# Recognizing the strands and acidic tail of a phage head-tail joining protein

The phage head-tail joining protein poses a mixed chemical problem. Its strands expose prolines and threonines, which offer small nonpolar surfaces, while basic residues and a glutamate-rich tail lie nearby. The binder, an antibody Fv, has to accommodate this patchwork. All structures and outcomes here come from computation, not experiment.

Target: MKFLKRPYTIRRYSAPVYVRGYSTIPYEDITLPMDVQTLEDATVTTPDGTESVQRLKVFCDYEIKVEDEGKQQKSDRLWYQGKWFDCKSSRLSENTPLRHYTATFVQCLKQDQGPGPGEEEKGEEETADESGGS

Starting design: VH: EVQLVQSGAEVKKPGASVKVSCKASGYTFTKYLHHWVRQAPGQGLEWIGYILAKVGFTTYRRKFQGRVTMTADTSTSTVYMELSSLRSEDTAVYYCARDVIGSMRFVYWGQGTLVTVSS VL: DVQVTQSPSSLSASVGDRVTITCRSSQSISGSISNYLSSWYLHKPGKAPQLLIYEASKRASGVPDRFSGSGSGTDFTLTISSLQPEDFATYYCQQDYDGEATFGQGTKVEIK

Modelled complex:
């Protein structure tokens, strides 16, 4: 299979920030060349029923970050065809002349979808569990 | 305000090379793709390729592969397109344009640079 | 090799006329990698191209209501509902296919 890299945007989060009455998660939108290939859809069972979600296999020369609960770090999110996808795995391959990351992304559930990347490279998201008024 | 300002007109002989610059301002230079598009006299618009300045990633239309080189200088927010082995049919106005987040949607354009290749 | 063909290549019209320009991909590429919709540009001599329509039907900022777009798949249409004197120009459709932009050959609109 021939790898065909194109520019895609990931949203990279940092640790949550607690502001008076509110909690937010800062992020940076980063455009990187990636080869994005579709995989068979997965089925996710929630308390409300079953959702079908798309899965992606991604090849990238640059680091793709998974969730790290020890550092309070959310996984990278990928904007693909009008939807956000969460990174579920990322593996560094160093056994070849070309160092690269292979990652799997899964479409975010409908409740976790939102607006795509804007003109600004940085922003914040409010946390639903930690906001002072929710 | 988003601006793309290109270098001035060039006159070249066949077989020479030309390097056109495009200086960006008013936005985060490394977040966007910068494309080059040309128009020869009496002809339509022709896409040449793009560069992602953050990492120097390029894609060129096949007919230009081997003759075009795109580079970027992030310290000056400037992209360059170099076209070598010039022929008379390379006479054209060359435009740089900014892509909106990889959408192939060219909202902002430079003013154009006339490159004339004549013997 | 994907080609994008506009029709007509040129036309003459009067102020107030309704003008329709079509754009069609000459080939489909098996296993489509991109589903980007057609964009439309206005181009006048001595000026940079101006984006009018993106994603088939969305007007770019500052573009008058008389410009509209429609279509899907390989067939797209630009309509100017009431031609104005400043609309004399060459119009280009542009499609993204296989990671490359391809412009149509252009449609020259001349005011009678």
């Amino acid at each position: 299979m021939k790898f065909l890299k194109r520019p895609y945007t990931i949203r990279r989060y940092s640790a949550p920030v607690y502001v008076r009455g509110y909690s937010t998660i800062p992020y940076e939108d980063i455009t990187l060349p990636m080869d994005v290939q579709t995989l068979e859809d997965a089925t996710v069972t929630t308390p409300d029923g079953t959702e079908s979600v798309q899965r992606l296999k991604v090849f990238c020369d640059y680091e793709i970050k998974v969730e790290d609960e020890g550092k309070q770090q959310k996984s990278d999110r990928l904007w693909y065809q009008g939807k956000w996808f969460d990174c579920k795995s990322s593996r560094l391959s160093e056994n070849t002349p070309l160092r690269h990351y292979t990652a799997t992304f899964v479409q975010c559930l409908k409740q976790d979808q939102g607006p795509g990347p804007g003109e600004e490279e940085k922003g914040e998201e409010e946390t639903a569990d930690e906001s002072g008024g929710s | 305000e988003v601006q793309l300002v290109q270098s001035g007109a060039e006159v070249k002989k066949p077989g020479a090379s030309v390097k056109v610059s495009c200086k960006a301002s008013g936005y985060t230079f490394t977040k966007y793709l910068h494309h080059w598009v040309r128009q020869a006299p009496g002809q339509g618009l022709e896409w040449i390729g793009y560069i992602l300045a953050k990492v120097g990633f390029t894609t060129y239309r096949r007919k230009f592969q081997g003759r075009v080189t795109m580079t970027a200088d992030t310290s000056t927010s400037t992209v360059y397109m170099e076209l070598s082995s010039l022929r008379s049919e390379d006479t054209a106005v060359y435009y740089c344009a900014r892509d909106v987040i990889g959408s192939m949607r060219f909202v902002y354009w430079g003013q154009g640079t006339l490159v004339t290749v004549s013997s | 090799d994907v080609q994008v063909t506009q029709s007509p290549s040129s036309l003459s019209a009067s102020v107030g006329d309704r003008v329709t320009i079509t754009c069609r991909s000459s080939q489909s590429i098996s296993g489509s990698i991109s589903n980007y919709l057609s964009s439309w540009y206005l181009h006048k001599p001595g000026k940079a191209p101006q984006l009018l329509i993106y994603e088939a039907s969305k007007r770019a900022s500052g573009v008058p209501d008389r410009f509209s777009g429609s279509g899907s798949g390989t067939d797209f249409t630009l309509t100017i509902s009431s031609l104005q004197p400043e609309d004399f120009a060459t119009y280009y459709c542009q499609q993204d296919y296989d990671g490359e932009a391809t412009f149509g050959q252009g449609t020259k609109v001349e005011i009678k």

Numbering runs sequentially along each chain, and binder residues are marked heavy or light. Each trial edits the baseline, the best design so far.

## Trial 1: heavy Y32W/R98Y, light N35T/G99L

Heavy Y32 hydrogen-bonds to the backbone of target E119, and heavy R98 forms a salt bridge with that glutamate. Light N35 and G99 graze target Q81 and R6, respectively. With these edits, predicted binding holds steady, and the baseline stays.

Both links to E119 disappear, while light L99 rests against target R6 and P7. Either the new packing offsets the loss, or those links contribute little.

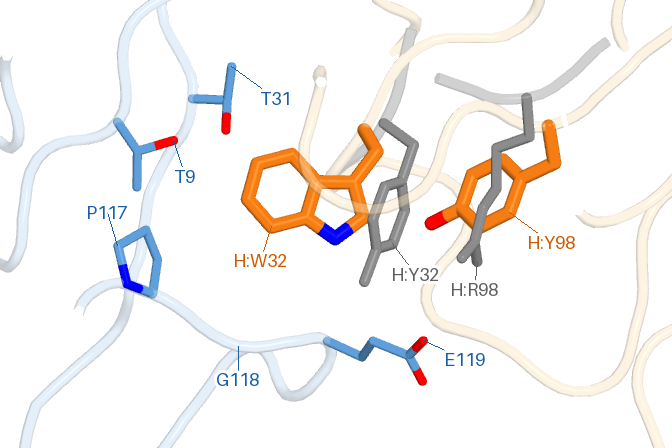
Heavy Y32W/R98Y near target P117, G118 and E119, with old side chains gray, new ones orange and target residues blue. Dashes in these pictures mark polar contacts in a single prediction; the text follows the consensus of the predictions, so the two can differ.

## Trial 2: light D98G

Light D98, in CDR-L3, holds target R6 through a salt bridge and a backbone hydrogen bond. In the model, the glycine mutant looks like a wash and is not kept.

Glycine makes no lasting contact. The ion pair may repay little more than the cost of stripping water from its charges.

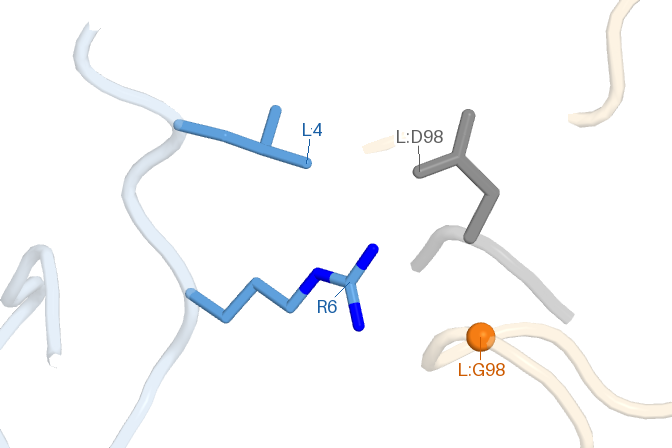
Light D98G near target L4 and R6.

## Trial 3: heavy L33F/L52E/F57W/R98N

Heavy L33 lies against target P7, heavy L52 against target T31, L32 and P33, and heavy F57 against target K5 and P33. Heavy R98 pairs with target E119. The edited binder is predicted to fall far short of the baseline.

No reliable binding geometry emerges. Larger rings and a carboxylate may disrupt a close nonpolar fit, though no single edit can be blamed.

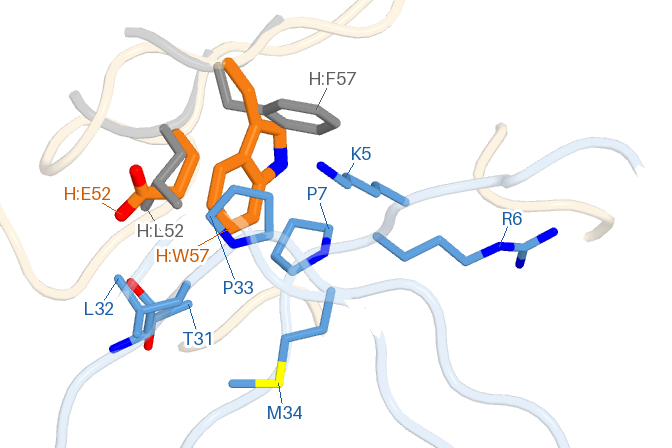
Heavy F57W/L52E laid onto the baseline pose, near target K5, T31, L32 and P33.

## Trial 4: heavy I101L/S103G, light I33N/D96Y

Heavy I101, in CDR-H3, contacts target T9 and P117, and light I33 brushes target Q81. Heavy S103 and light D96 have no steady partner. The predicted outcome for target engagement is an improvement, and all four edits enter the baseline.

The pose shifts. Heavy L101 keeps P117 and adds a backbone hydrogen bond to T9, while light Y96 skims target R6 and P7. CDR-H1 releases target E119 and E121, and light K58 pairs with E119 despite the like charge of light E55 nearby. This reseating may explain the gain, which belongs to the edits as a group.

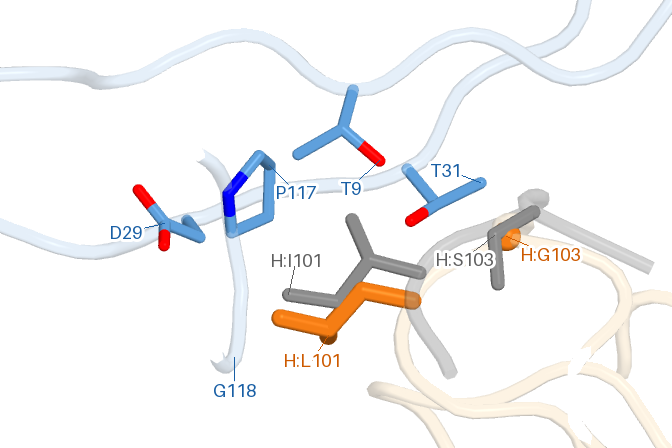
Heavy I101L/S103G near target T9 and P117, with the earlier binder laid onto the variant's pose.

## Trial 5: heavy V55Y/F57G

In CDR-H2, heavy V55 touches target P33 and Y62, and heavy F57 touches target K5 and P33. With V55Y/F57G, predicted binding weakens sharply.

The binder cannot be placed with confidence. Tyrosine may crowd one side of the target proline while glycine uncovers the other.

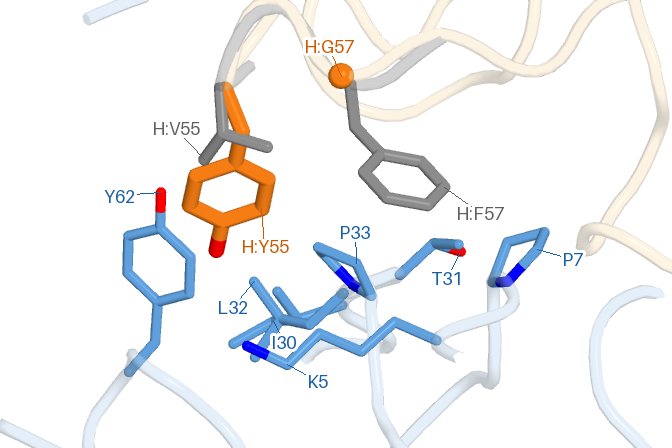
Heavy V55Y/F57G laid onto the baseline pose, near target K5, P33 and Y62.

## Trial 6: heavy Y27V/Y32K/V55I, light K58Y

Heavy Y27 and Y32 graze target D129 and E125, respectively. Heavy V55 meets target P33 and Y62, and light K58 pairs with target E119. The modelled mutant looks like a large step backward.

Its pose is uncertain. Loss of the salt bridge and extra bulk beside P33 are both plausible causes.

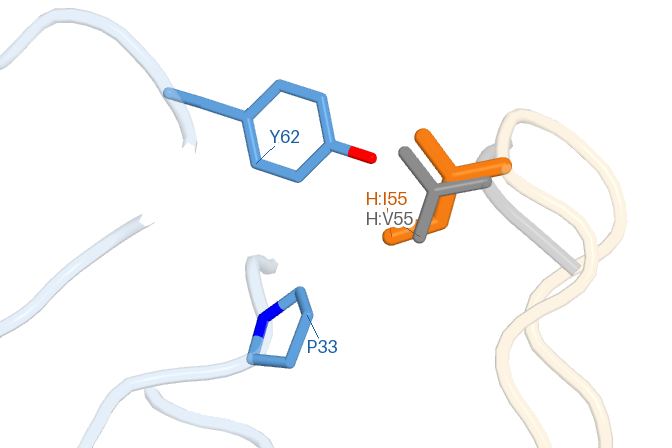
Heavy V55I laid onto the baseline pose, near target P33 and Y62.

## Trial 7: heavy K54L

Heavy K54, in CDR-H2, leans on target L32. The binder with K54L matches the baseline in predicted binding, so lysine stays.

In a shifted pose, leucine only skims target I30, T31 and L32. Greater hydrophobicity apparently earns nothing without closer packing.

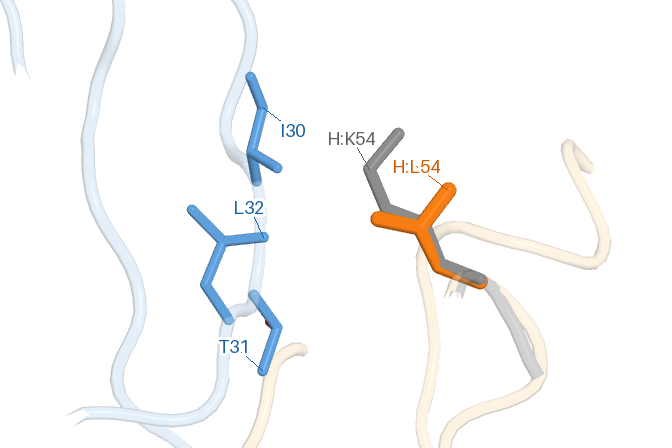
Heavy K54L near target I30, T31 and L32.

## Trial 8: heavy L33Y/R105L

Heavy L33 covers target P7, and heavy R105 hydrogen-bonds to the backbone of target P117. The computed outcome for engagement is a large loss.

No dependable pose results. As with phenylalanine in trial 3, an aromatic ring may be too large beside P7, but losing the arginine's hydrogen bond could also matter.

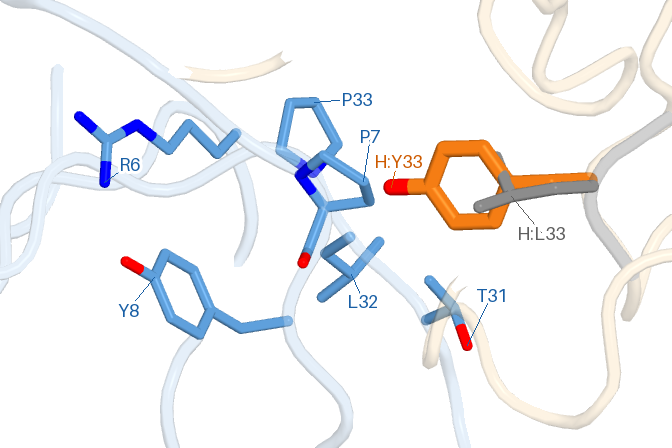
Heavy L33Y laid onto the baseline pose, near target P7, Y8 and T31.

## Trial 9: heavy Y27L

Heavy Y27, in CDR-H1, just reaches D129 in the target's tail. With Y27L, modelled binding is essentially unchanged, and the edit is dropped.

Leucine finds no steady partner, suggesting that this glancing contact is dispensable.

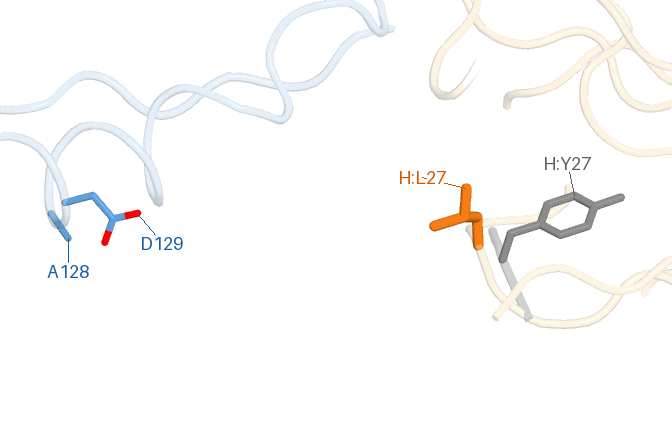
Heavy Y27L near target A128 and D129.

## Trial 10: heavy K31W

Heavy K31, also in CDR-H1, lightly touches target D29 and T31. In the prediction, the tryptophan mutant looks like a step backward.

Heavy W31 hydrogen-bonds to target E28, packs against target I30 and bonds through its backbone to T31. The pose shifts, adding contacts elsewhere but separating heavy K54 from target L32. The richer contacts do not explain the loss, although the shift may compromise the overall fit.

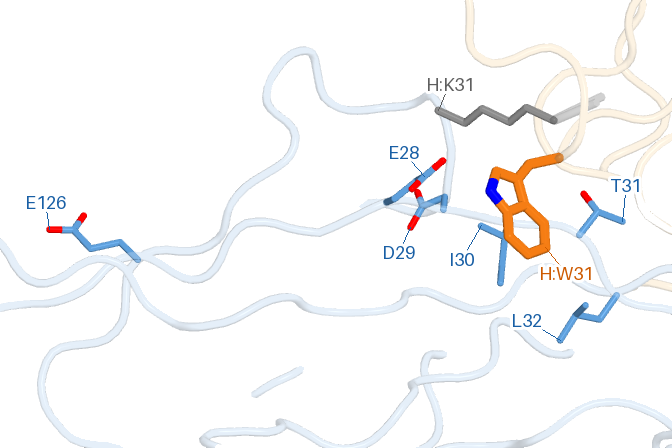
Heavy K31W near target E28, D29, I30 and T31.

## Trial 11: heavy L33E

Heavy L33, in CDR-H1, sits against the ring of target P7. The binder with L33E is expected to underperform the baseline by a wide margin.

No trustworthy pose emerges, and here one edit is responsible. A proline ring offers a carboxylate nothing in exchange for lost water. Together with the aromatic variants, this suggests a need for a moderately sized nonpolar side chain.

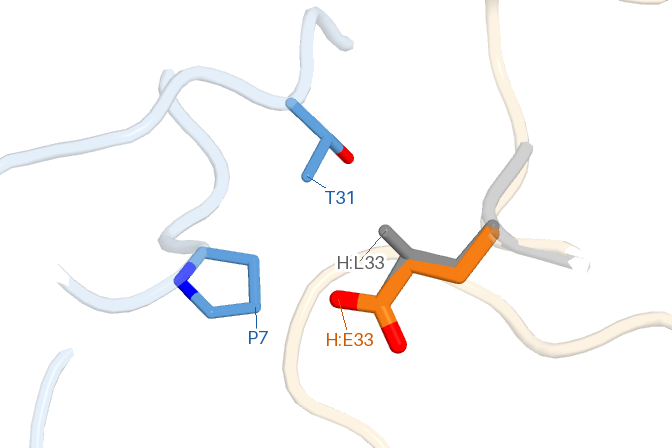
Heavy L33E laid onto the baseline pose, near target P7 and T31.

## Trial 12: heavy L101I/M104P, light N33I/Y96D

Three edits from trial 4 are reversed, and a proline enters CDR-H3. Heavy L101 engages target T9 and P117, heavy M104 and light Y96 graze target P7, and light N33 has no steady contact. The predicted outcome for engagement is a loss.

The pose shifts. Light I33 meets target Q81, and light D96 replaces light D98 as the partner of target R6. However, heavy I101 lacks the hydrogen bond to T9, and light K58 loses target E119. Undoing the earlier reseating may be the cause, or proline may distort the loop.

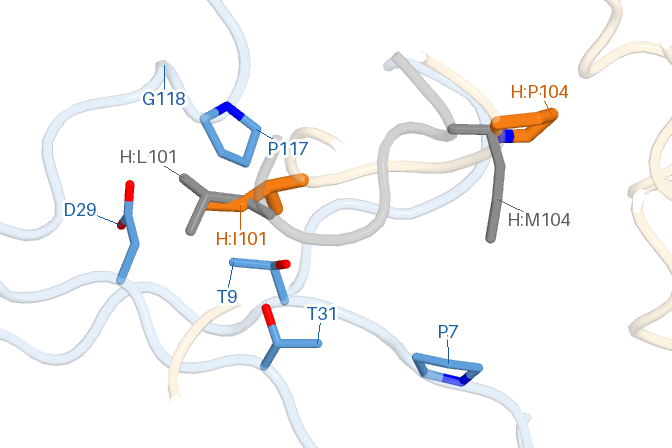
Heavy L101I/M104P near target P7, T9 and P117.

## Trial 13: heavy G56D, light Y97L

Neither heavy G56, in CDR-H2, nor light Y97, in CDR-L3, steadily touches the target. With these edits, predicted binding improves, and both join the baseline.

The new residues make no lasting contact either, but the pose shifts and heavy L33 reaches target T31. The benefit is probably indirect, perhaps through loop shape, and cannot be assigned to either edit.

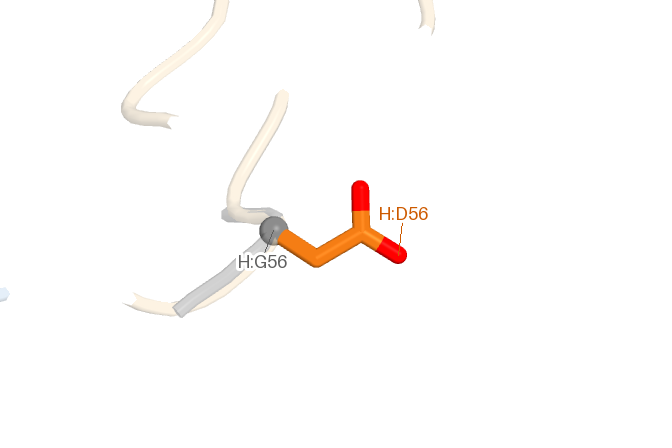
Heavy G56D, with no target residue close enough to draw.

## Trial 14: heavy Y32T/L52F

Heavy Y32 now has no stable partner, while heavy L52 rests on target T31. The computed mutant looks like a major step backward.

Its placement is unresolved. Phenylalanine may fit poorly where leucine lies against the strand, though threonine could also unsettle CDR-H1.

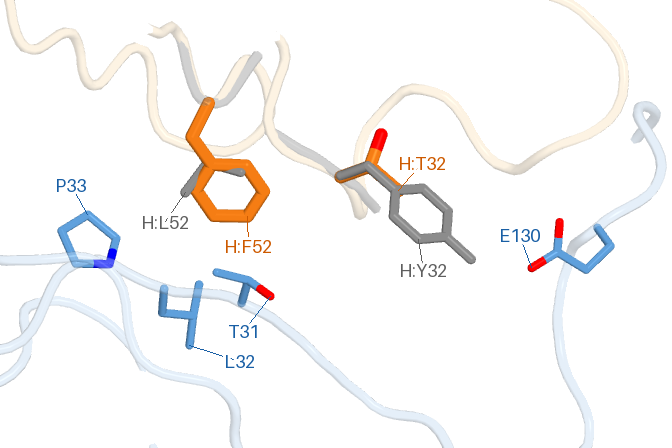
Heavy L52F/Y32T laid onto the baseline pose, near target T31, L32 and P33.

## Trial 15: heavy V100G

Heavy V100, in CDR-H3, brushes target P117 and G118. The binder with V100G is predicted to outbind the baseline and replaces it.

Glycine itself makes no steady contact. The backbone hydrogen bond to target T9 passes from heavy L101 to heavy G102, and heavy M104 settles onto target P7. Heavy L33 releases target T31, and heavy R105 loses its bond to P117. Removing a branched side chain probably lets the loop fit the strand better.

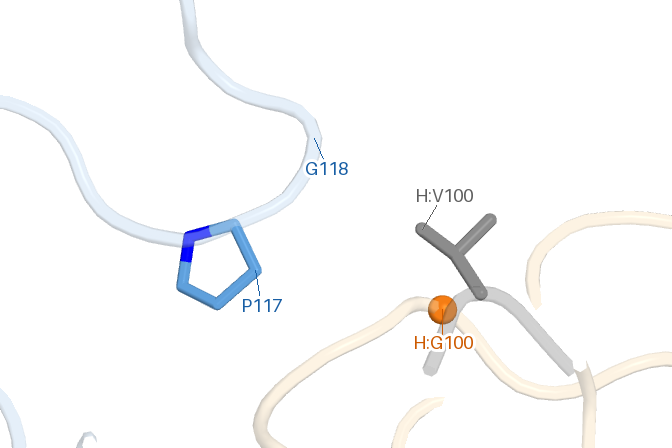
Heavy V100G near target P117 and G118.

## The final design: heavy G56D/V100G/I101L/S103G, light I33N/D96Y/Y97L

The design from trial 15 is the best overall, with a confidently modelled interface and far better predicted binding than the start.

Final design: VH: EVQLVQSGAEVKKPGASVKVSCKASGYTFTKYLHHWVRQAPGQGLEWIGYILAKVDFTTYRRKFQGRVTMTADTSTSTVYMELSSLRSEDTAVYYCARDGLGGMRFVYWGQGTLVTVSS VL: DVQVTQSPSSLSASVGDRVTITCRSSQSISGSNSNYLSSWYLHKPGKAPQLLIYEASKRASGVPDRFSGSGSGTDFTLTISSLQPEDFATYYCQQYLDGEATFGQGTKVEIK

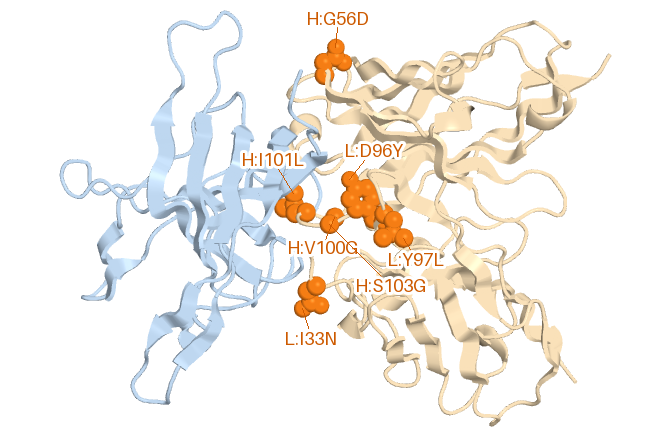
The whole final complex, with the target pale blue, the binder pale orange and side chains that differ from the start as orange spheres.

## What this target wants

The predictions favor closely fitted nonpolar cover for the target's prolines. Heavy L33, Y50 and M104 surround target P7, heavy V55 and F57 cover target P33, and heavy L52 lies along target T31 and L32. The case for leucine at heavy 33 is the most direct, since heavy 52, 55 and 57 change only alongside other edits.

In CDR-H3, they favor glycine at heavy 100, with heavy L101 against target P117 and the backbone of heavy G102 bonded to target T9. Polar partners meet the charges: light Y54 and K58 engage target E119, and light D98 pairs with target R6, although that pair appears dispensable in the starting pose.

The predictions argue against negative charge or added bulk in the nonpolar patch, and against tryptophan at heavy 31 despite its extra contacts. They favor preserving that patch while adjusting the loops around it, even at positions that hardly touch the target.